Designing a minibinder for bacteriophage lambda head decoration protein D

How can a helical binder grip a surface where small nonpolar side chains lie among polar and charged ones? Covering the nonpolar groups is generally favorable, but the polar groups need new partners if they lose their water. This site on bacteriophage lambda head decoration protein D, made of strands and adjoining loops, poses that problem to a 68-residue minibinder. All structures and binding outcomes here come from a model, and none has been measured.

Target sequence: MRRQKITVTTAADGSATVYSPRLSGKIHSIHYVKGDYVDGVDFAITAEATGENLWTEANVNASAVRYPRVPTHSPAGAAALYAAGGTGVLASPGLANDRVKIVLAQGGASKTGTFHVLVD

Starting binder: SVEEAIENLEDMIKDLEKAEKEASGPRALMAKILLGIVRNILKMVKETGKVDEEAVDRAWDLVEEFLS

Predicted starting complex, target first:
Amino acid sequence: MRRQKITVTTAADGSATVYSPRLSGKIHSIHYVKGDYVDGVDFAITAEATGENLWTEANVNASAVRYPRVPTHSPAGAAALYAAGGTGVLASPGLANDRVKIVLAQGGASKTGTFHVLVD
Amino acid sequence: SVEEAIENLEDMIKDLEKAEKEASGPRALMAKILLGIVRNILKMVKETGKVDEEAVDRAWDLVEEFLS
């Protein structure tokens, strides 16, 4: 498992857009460290090339961890379930020579926080 | 010009408000986040009379990508 650190410093308008280096693997988790951001931070974290949403949340007031998981499907595109009518089988989102894109807003002017992306 | 920047930012807001109203789930939340960014830039332009062109260009790129 590898850990990619992404430091995000906001502009005067309280926003930032940053990209990770190119990564390959399965996303295990994303760890947010608030740093000196003000309360009310919003962010959207996506895969750049695929556009897949990894973690989008508004009004994040504290450091947090999320474990992004996505639905799986049969070869015919039906949802994969553990049992009929039951819980969906989930998988880790994948990156294939792709970047994590972070759009952050409402962080306060010239404030810094950190994301750690764990890729397996 | 300042006046052109204000008009462009207000047009982005109109398009994003429509997108937020029509969307659901994560897409609606993304539209809301982008609205916050554009509205803050617009507020700064109106308050200072100055255009931060890098901020406007970044917002334009995000909005265009989102709406495409």

Each mutant is made from the running best and compared with it, beginning with the starting binder. Target residues are labelled as such; all others belong to the binder.

1. What happens on changing Asn40 to Ser and Ile41 to Tyr? Both sit in helix 2, where Asn40 hydrogen-bonds to target Gln106 and Ile41 rests against target Asp13. Result: The mutant is predicted to bind far more weakly, and the model finds no reliable placement for it. Serine may be too short or tyrosine too bulky, but their effects cannot be separated.

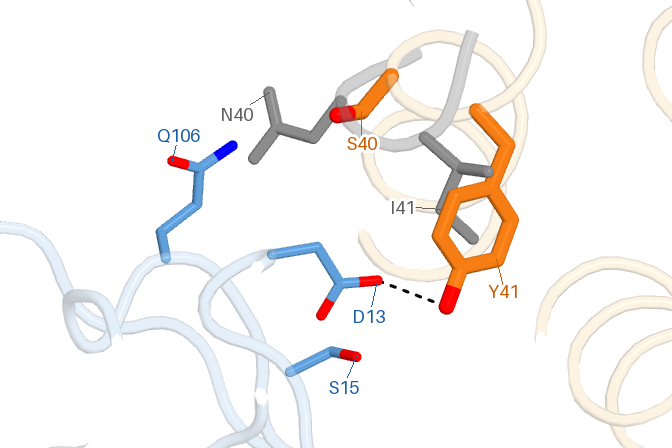
Asn40 to Ser and Ile41 to Tyr, with old side chains gray, new ones orange, and target Asp13, Ser15 and Gln106 blue. Throughout, dashed lines are the polar contacts of just the one model drawn; the text goes by what most predictions agree on, which may be fewer bonds.

2. How does Glu65 to Phe fare? This helix 3 glutamate forms a salt bridge with target Lys101. Result: The mutation is expected to reduce affinity greatly, leaving the binding geometry uncertain. A neutral ring cannot balance the lysine's charge, which probably explains the loss.

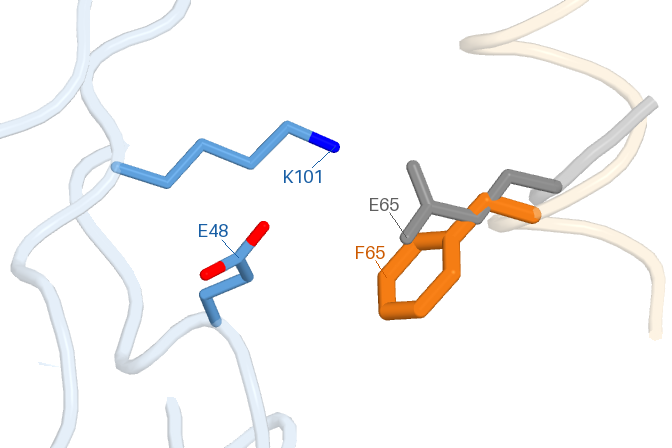
Glu65 to Phe, with target Glu48 and Lys101.

3. What follows from Glu20 to Lys with Ile41 to Thr? Glu20, in helix 1, has no consistent target partner, while Ile41 touches target Asp13. Result: Binding is much less likely, by the model, and no dependable complex emerges. Its place at the interface makes position 41 the more obvious suspect, though the charge reversal could also matter.

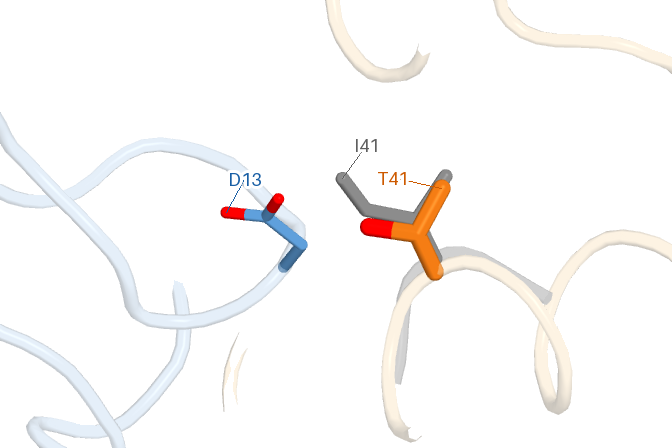
Ile41 to Thr, with target Asp13.

4. What does Met44 to Asn do? The helix 2 methionine lies against target loop residues Ala12 and Asp13. Result: A large drop in affinity is expected, with no settled binding arrangement. The shorter, polar asparagine probably cannot cover the loop as methionine does.

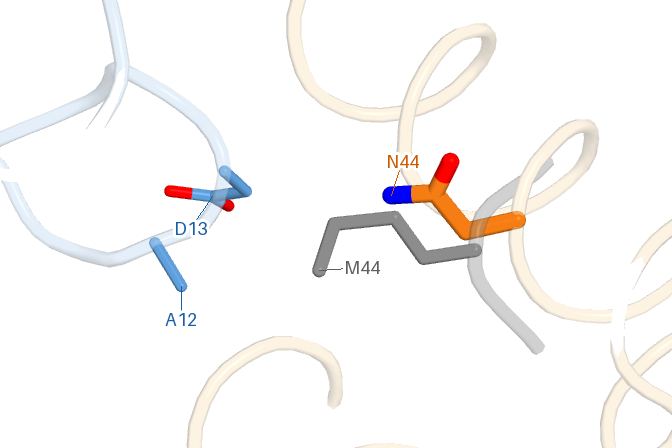
Met44 to Asn, with target Ala12 and Asp13.

5. How do Leu29 to His and Met30 to Ile act together? Early in helix 2, Leu29 contacts target Thr56 and Glu57, and Met30 contacts target Ala44. Result: This mutant is predicted to bind more weakly. It docks differently, with His29 on target Val103 and Ile30 on target Asp42, Phe43, Val103 and Leu104. The shift suggests that the original pair helps position the helix on the strands.

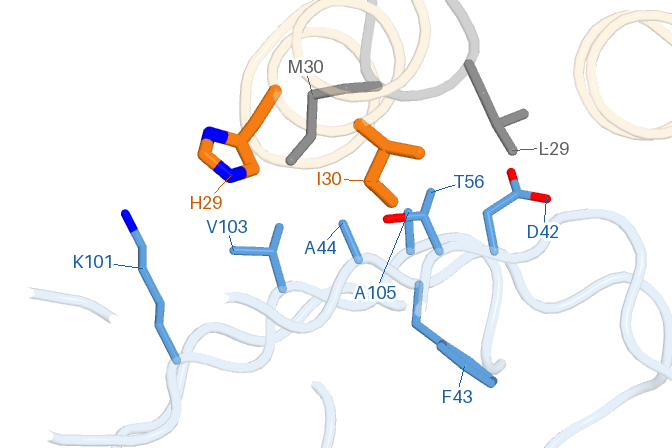
Leu29 to His and Met30 to Ile, with target residues including Asp42, Phe43, Ala44, Thr56 and Val103.

6. What is the effect of Ile41 to Asn? The isoleucine sets a hydrocarbon side chain against target Asp13. Result: The mutation is expected to enhance affinity, and this mutant becomes the running best. Asn41 hydrogen-bonds to target Asp13, although Arg58 in helix 3 loses its salt bridge to that residue. A compact amide that donates a hydrogen bond plausibly suits the aspartate better than isoleucine does.

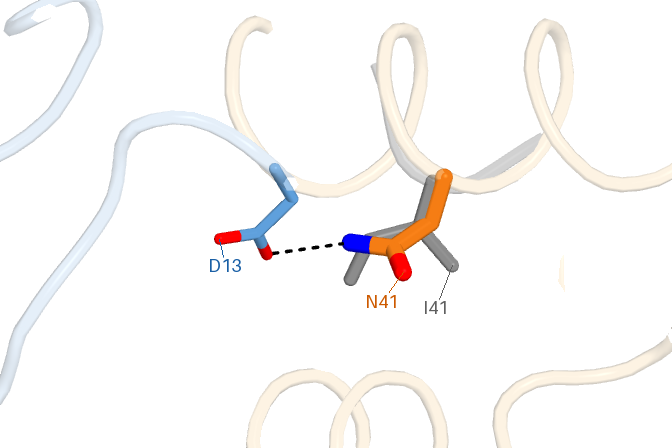
Ile41 to Asn, with target Asp13.

7. What comes of Asn41 to Arg with Leu62 to Gln? Asn41 hydrogen-bonds to target Asp13, and Leu62, in helix 3, leans on target Val103. Result: The model makes binding far less likely and cannot place the binder with confidence. Arginine may be too long despite its complementary charge, or glutamine may spoil a nonpolar contact.

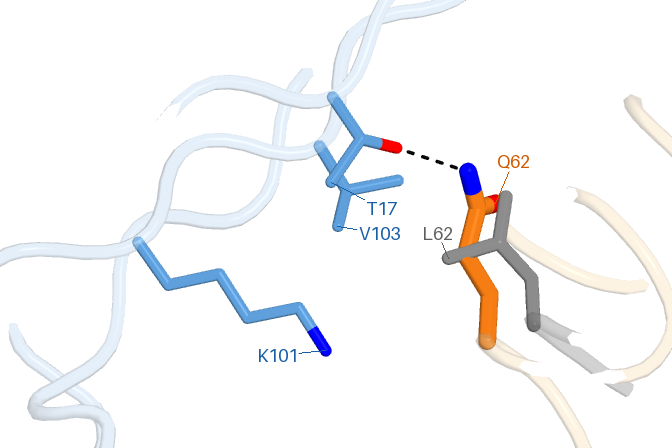
Leu62 to Gln, with target Thr17, Lys101 and Val103.

8. How does the binder respond to Asn40 to Tyr? In the running best, Asn40 hydrogen-bonds to target Gln106 and the backbone of target Asp13. Result: Much weaker binding is predicted, with no trustworthy structure for the complex. The rigid ring may fit poorly beside the target loop.

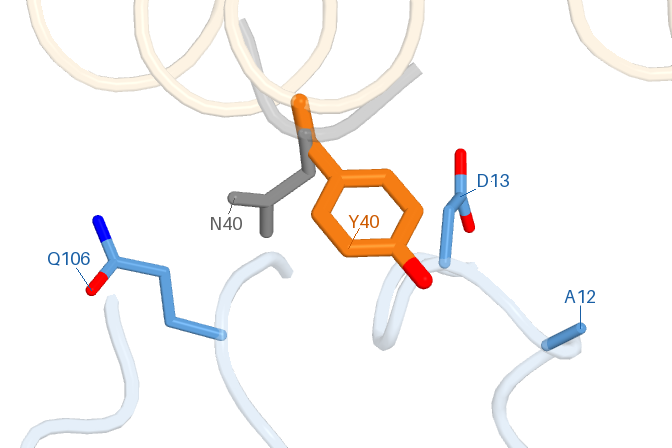
Asn40 to Tyr, with target Ala12, Asp13 and Gln106.

9. What about Asn40 to Leu? This replaces the same partner of target Asp13 and Gln106 with a hydrocarbon of similar size. Result: The change is expected to reduce affinity sharply, and the binder's position is unresolved. Bulk alone therefore seems an unlikely explanation at position 40, where polarity may also matter.

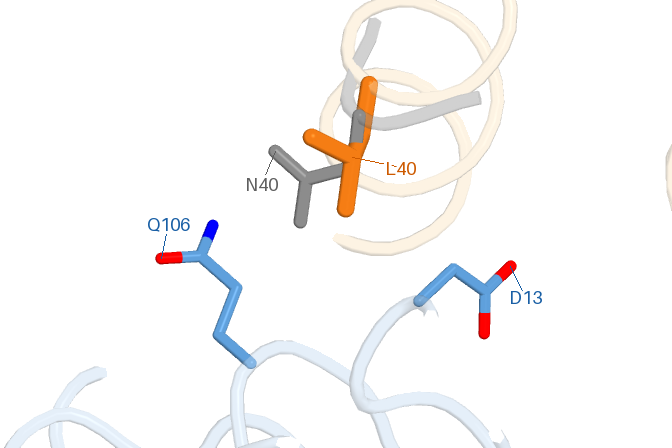
Asn40 to Leu, with target Asp13 and Gln106.

10. What do Leu29 to Met and Leu62 to Tyr do in combination? Leu29 lies on target Thr56 and Glu57, and Leu62 on target Val103. Result: The mutant is far less likely to bind, by the model, which gives no clear docking. Leucine's shape may matter at either position or both.

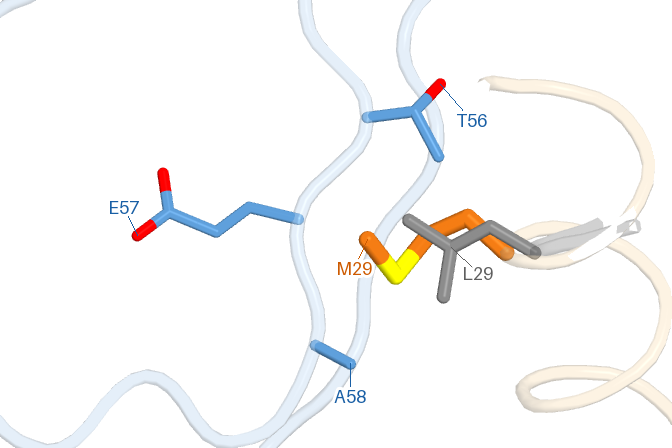
Leu29 to Met, with target Thr56, Glu57 and Ala58.

11. How does Ile33 to Met fare alongside Met44 to Arg? Ile33, in helix 2, touches target Asp42 and Phe43, while Met44 covers target Ala12 and Asp13. Result: The pair is expected to reduce affinity. Both new residues keep those contacts, and Met33 also reaches target Ala44 and Val103. Elsewhere, Pro26 meets target Asn53, while target Asp13 gains contact with Ala55 and a salt bridge with Arg58. However, Leu29 leaves target Glu57, Met30 leaves target Val103, and Asn40 loses its hydrogen bond to target Gln106. These losses may outweigh the gains, but the contacts alone do not settle it.

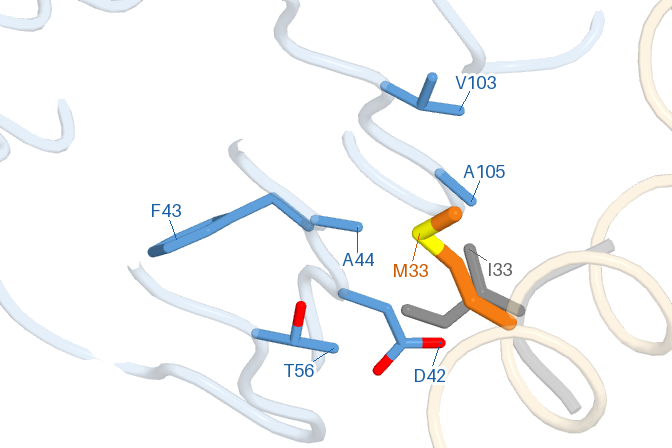
Ile33 to Met, with target residues including Asp42, Phe43, Ala44 and Val103.

12. What happens with Leu62 to Val? The leucine reaches from helix 3 to target Val103. Result: The mutant is predicted to bind much more weakly and has no well-defined place on the target. Since valine is also nonpolar, the likely causes are its shorter reach and its lower preference for helices.

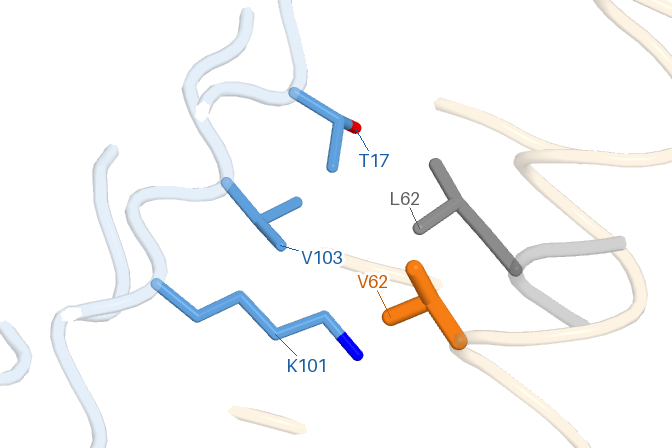
Leu62 to Val, with target Thr17, Lys101 and Val103.

13. What does Leu34 to Phe do? This helix 2 leucine makes no lasting contact with the target. Result: Tighter binding is predicted, and Phe34 joins Asn41 in the running best. The ring reaches target Val103, probably covering nonpolar surface that leucine misses. Pro26 now touches target Asn53, Met30 trades target Ala44 and Val103 for target Asn53 and Thr56, and Ile33 parts from target Phe43.

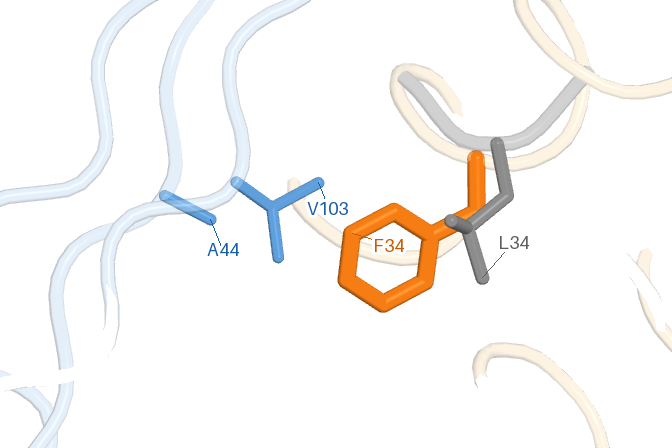
Leu34 to Phe, with target Ala44 and Val103.

14. How does Asn41 to Glu affect binding? The asparagine is hydrogen-bonded to target Asp13. Result: Expected affinity falls steeply, and no convincing complex is found. Glutamate removes the side chain's hydrogen-bond donor and probably repels the aspartate.

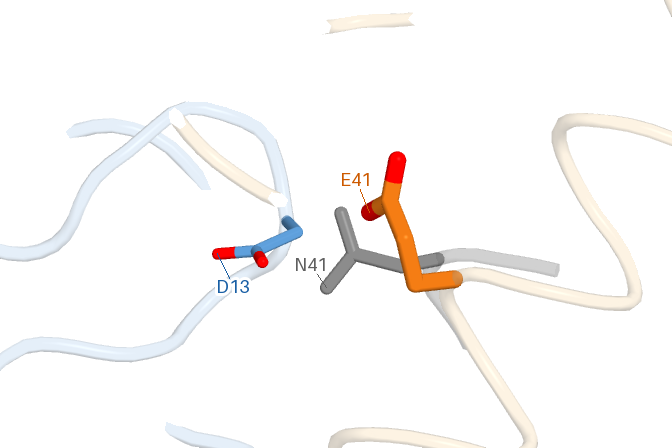
Asn41 to Glu, with target Asp13.

15. What follows from Ile37 to Met with Arg58 to Asp? Ile37, in helix 2, sits against target Ser15 and Ala105, while Arg58 only grazes target Ala11 and Asp13. Result: By the model, binding becomes much less likely, and the new contacts are uncertain. Methionine may fit the small target residues poorly, or Asp58 may be repelled by target Asp13.

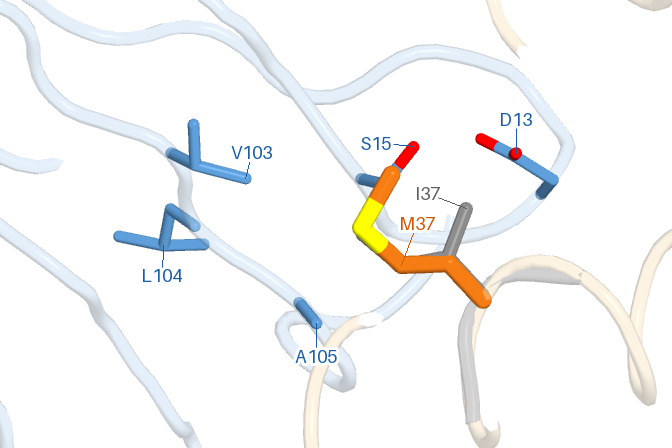
Ile37 to Met, overlaid on the earlier design's pose, with target residues including Ser15, Val103 and Ala105.

16. What comes of Ile37 to Gln with Asn41 to Trp? Ile37 contacts target Ser15 and Ala105, and Asn41 hydrogen-bonds to target Asp13. Result: This mutant is predicted to bind far more weakly, without a reliable orientation. Added polarity at position 37 and crowding at position 41 are both plausible causes.

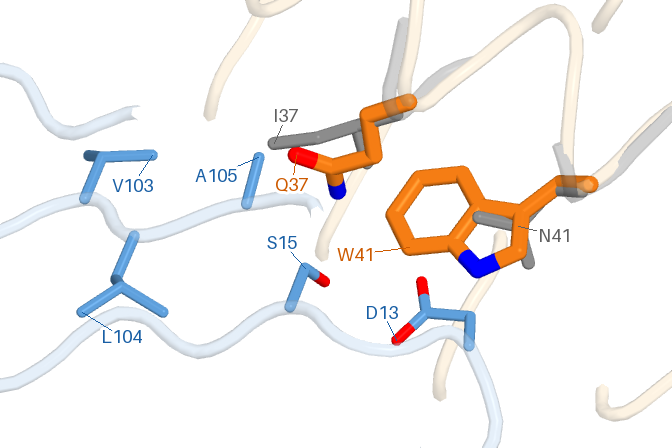
Ile37 to Gln and Asn41 to Trp, overlaid on the earlier design's pose, with target residues including Asp13, Ser15 and Ala105.

17. How do Asn40 to Lys and Glu65 to Asp act together? Asn40 hydrogen-bonds to the backbone of target Asp13, and Glu65 pairs with target Lys101. Result: The mutations are expected to enhance affinity, and both enter the running best. Lys40 lies against target Asp13, Asp65 keeps the salt bridge, and Met44 gains contact with target Ala12. A flexible, positive side chain may suit the acidic loop, though Lys40 shows no salt bridge and neither mutation can be credited alone.

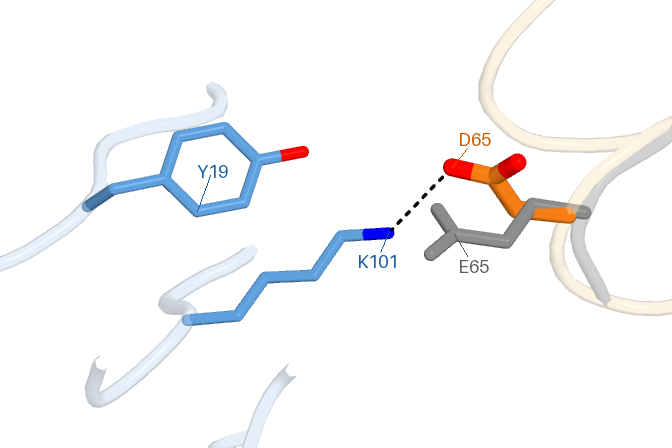
Glu65 to Asp, with target Tyr19 and Lys101.

The overall best is mutant 17, which carries Leu34 to Phe, Asn40 to Lys, Ile41 to Asn and Glu65 to Asp. It is predicted to bind far more tightly than the starting binder, and its interface is modelled with confidence.

Final binder: SVEEAIENLEDMIKDLEKAEKEASGPRALMAKIFLGIVRKNLKMVKETGKVDEEAVDRAWDLVEDFLS

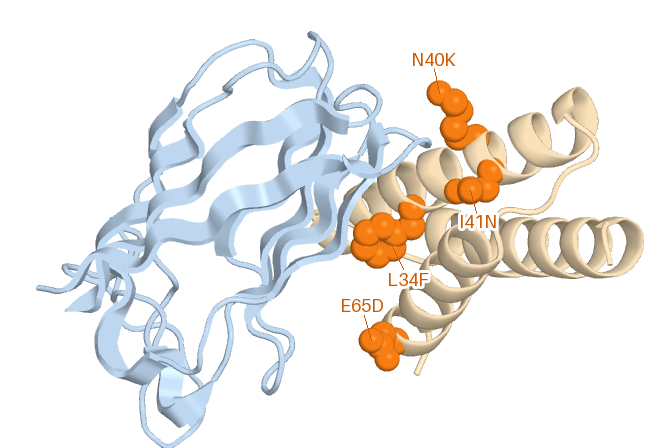
The whole final complex, with the target pale blue, the binder pale orange, and side chains that differ from the start as orange spheres.

The predictions favor a largely nonpolar face of helix 2 laid across the target's strands. Leu29 covers target Thr56 and Glu57, Met30 meets target Thr46, Asn53 and Thr56, and Pro26 also touches target Asn53. Ile33 rests on target Asp42, and Ile37 on target Ser15 and Ala105. Positions 29, 30, 33 and 37 are changed only in pairs, and position 26 never, so their individual needs remain uncertain. The evidence is more direct for phenylalanine at position 34, against target Ala44 and Val103, and for leucine's reach at position 62, also against target Val103.

Around this face, the predictions favor matching the target's polar groups. Near target Asp13, that means a compact hydrogen-bond donor, asparagine, at position 41, lysine or asparagine at position 40, and a long side chain such as methionine at position 44. Opposite target Lys101, it means an acidic residue at position 65. The clearest changes to avoid, by the model, are a negative charge at position 41, tyrosine or leucine at position 40, shorter side chains at positions 44 and 62, and a nonpolar ring in place of the acid at position 65.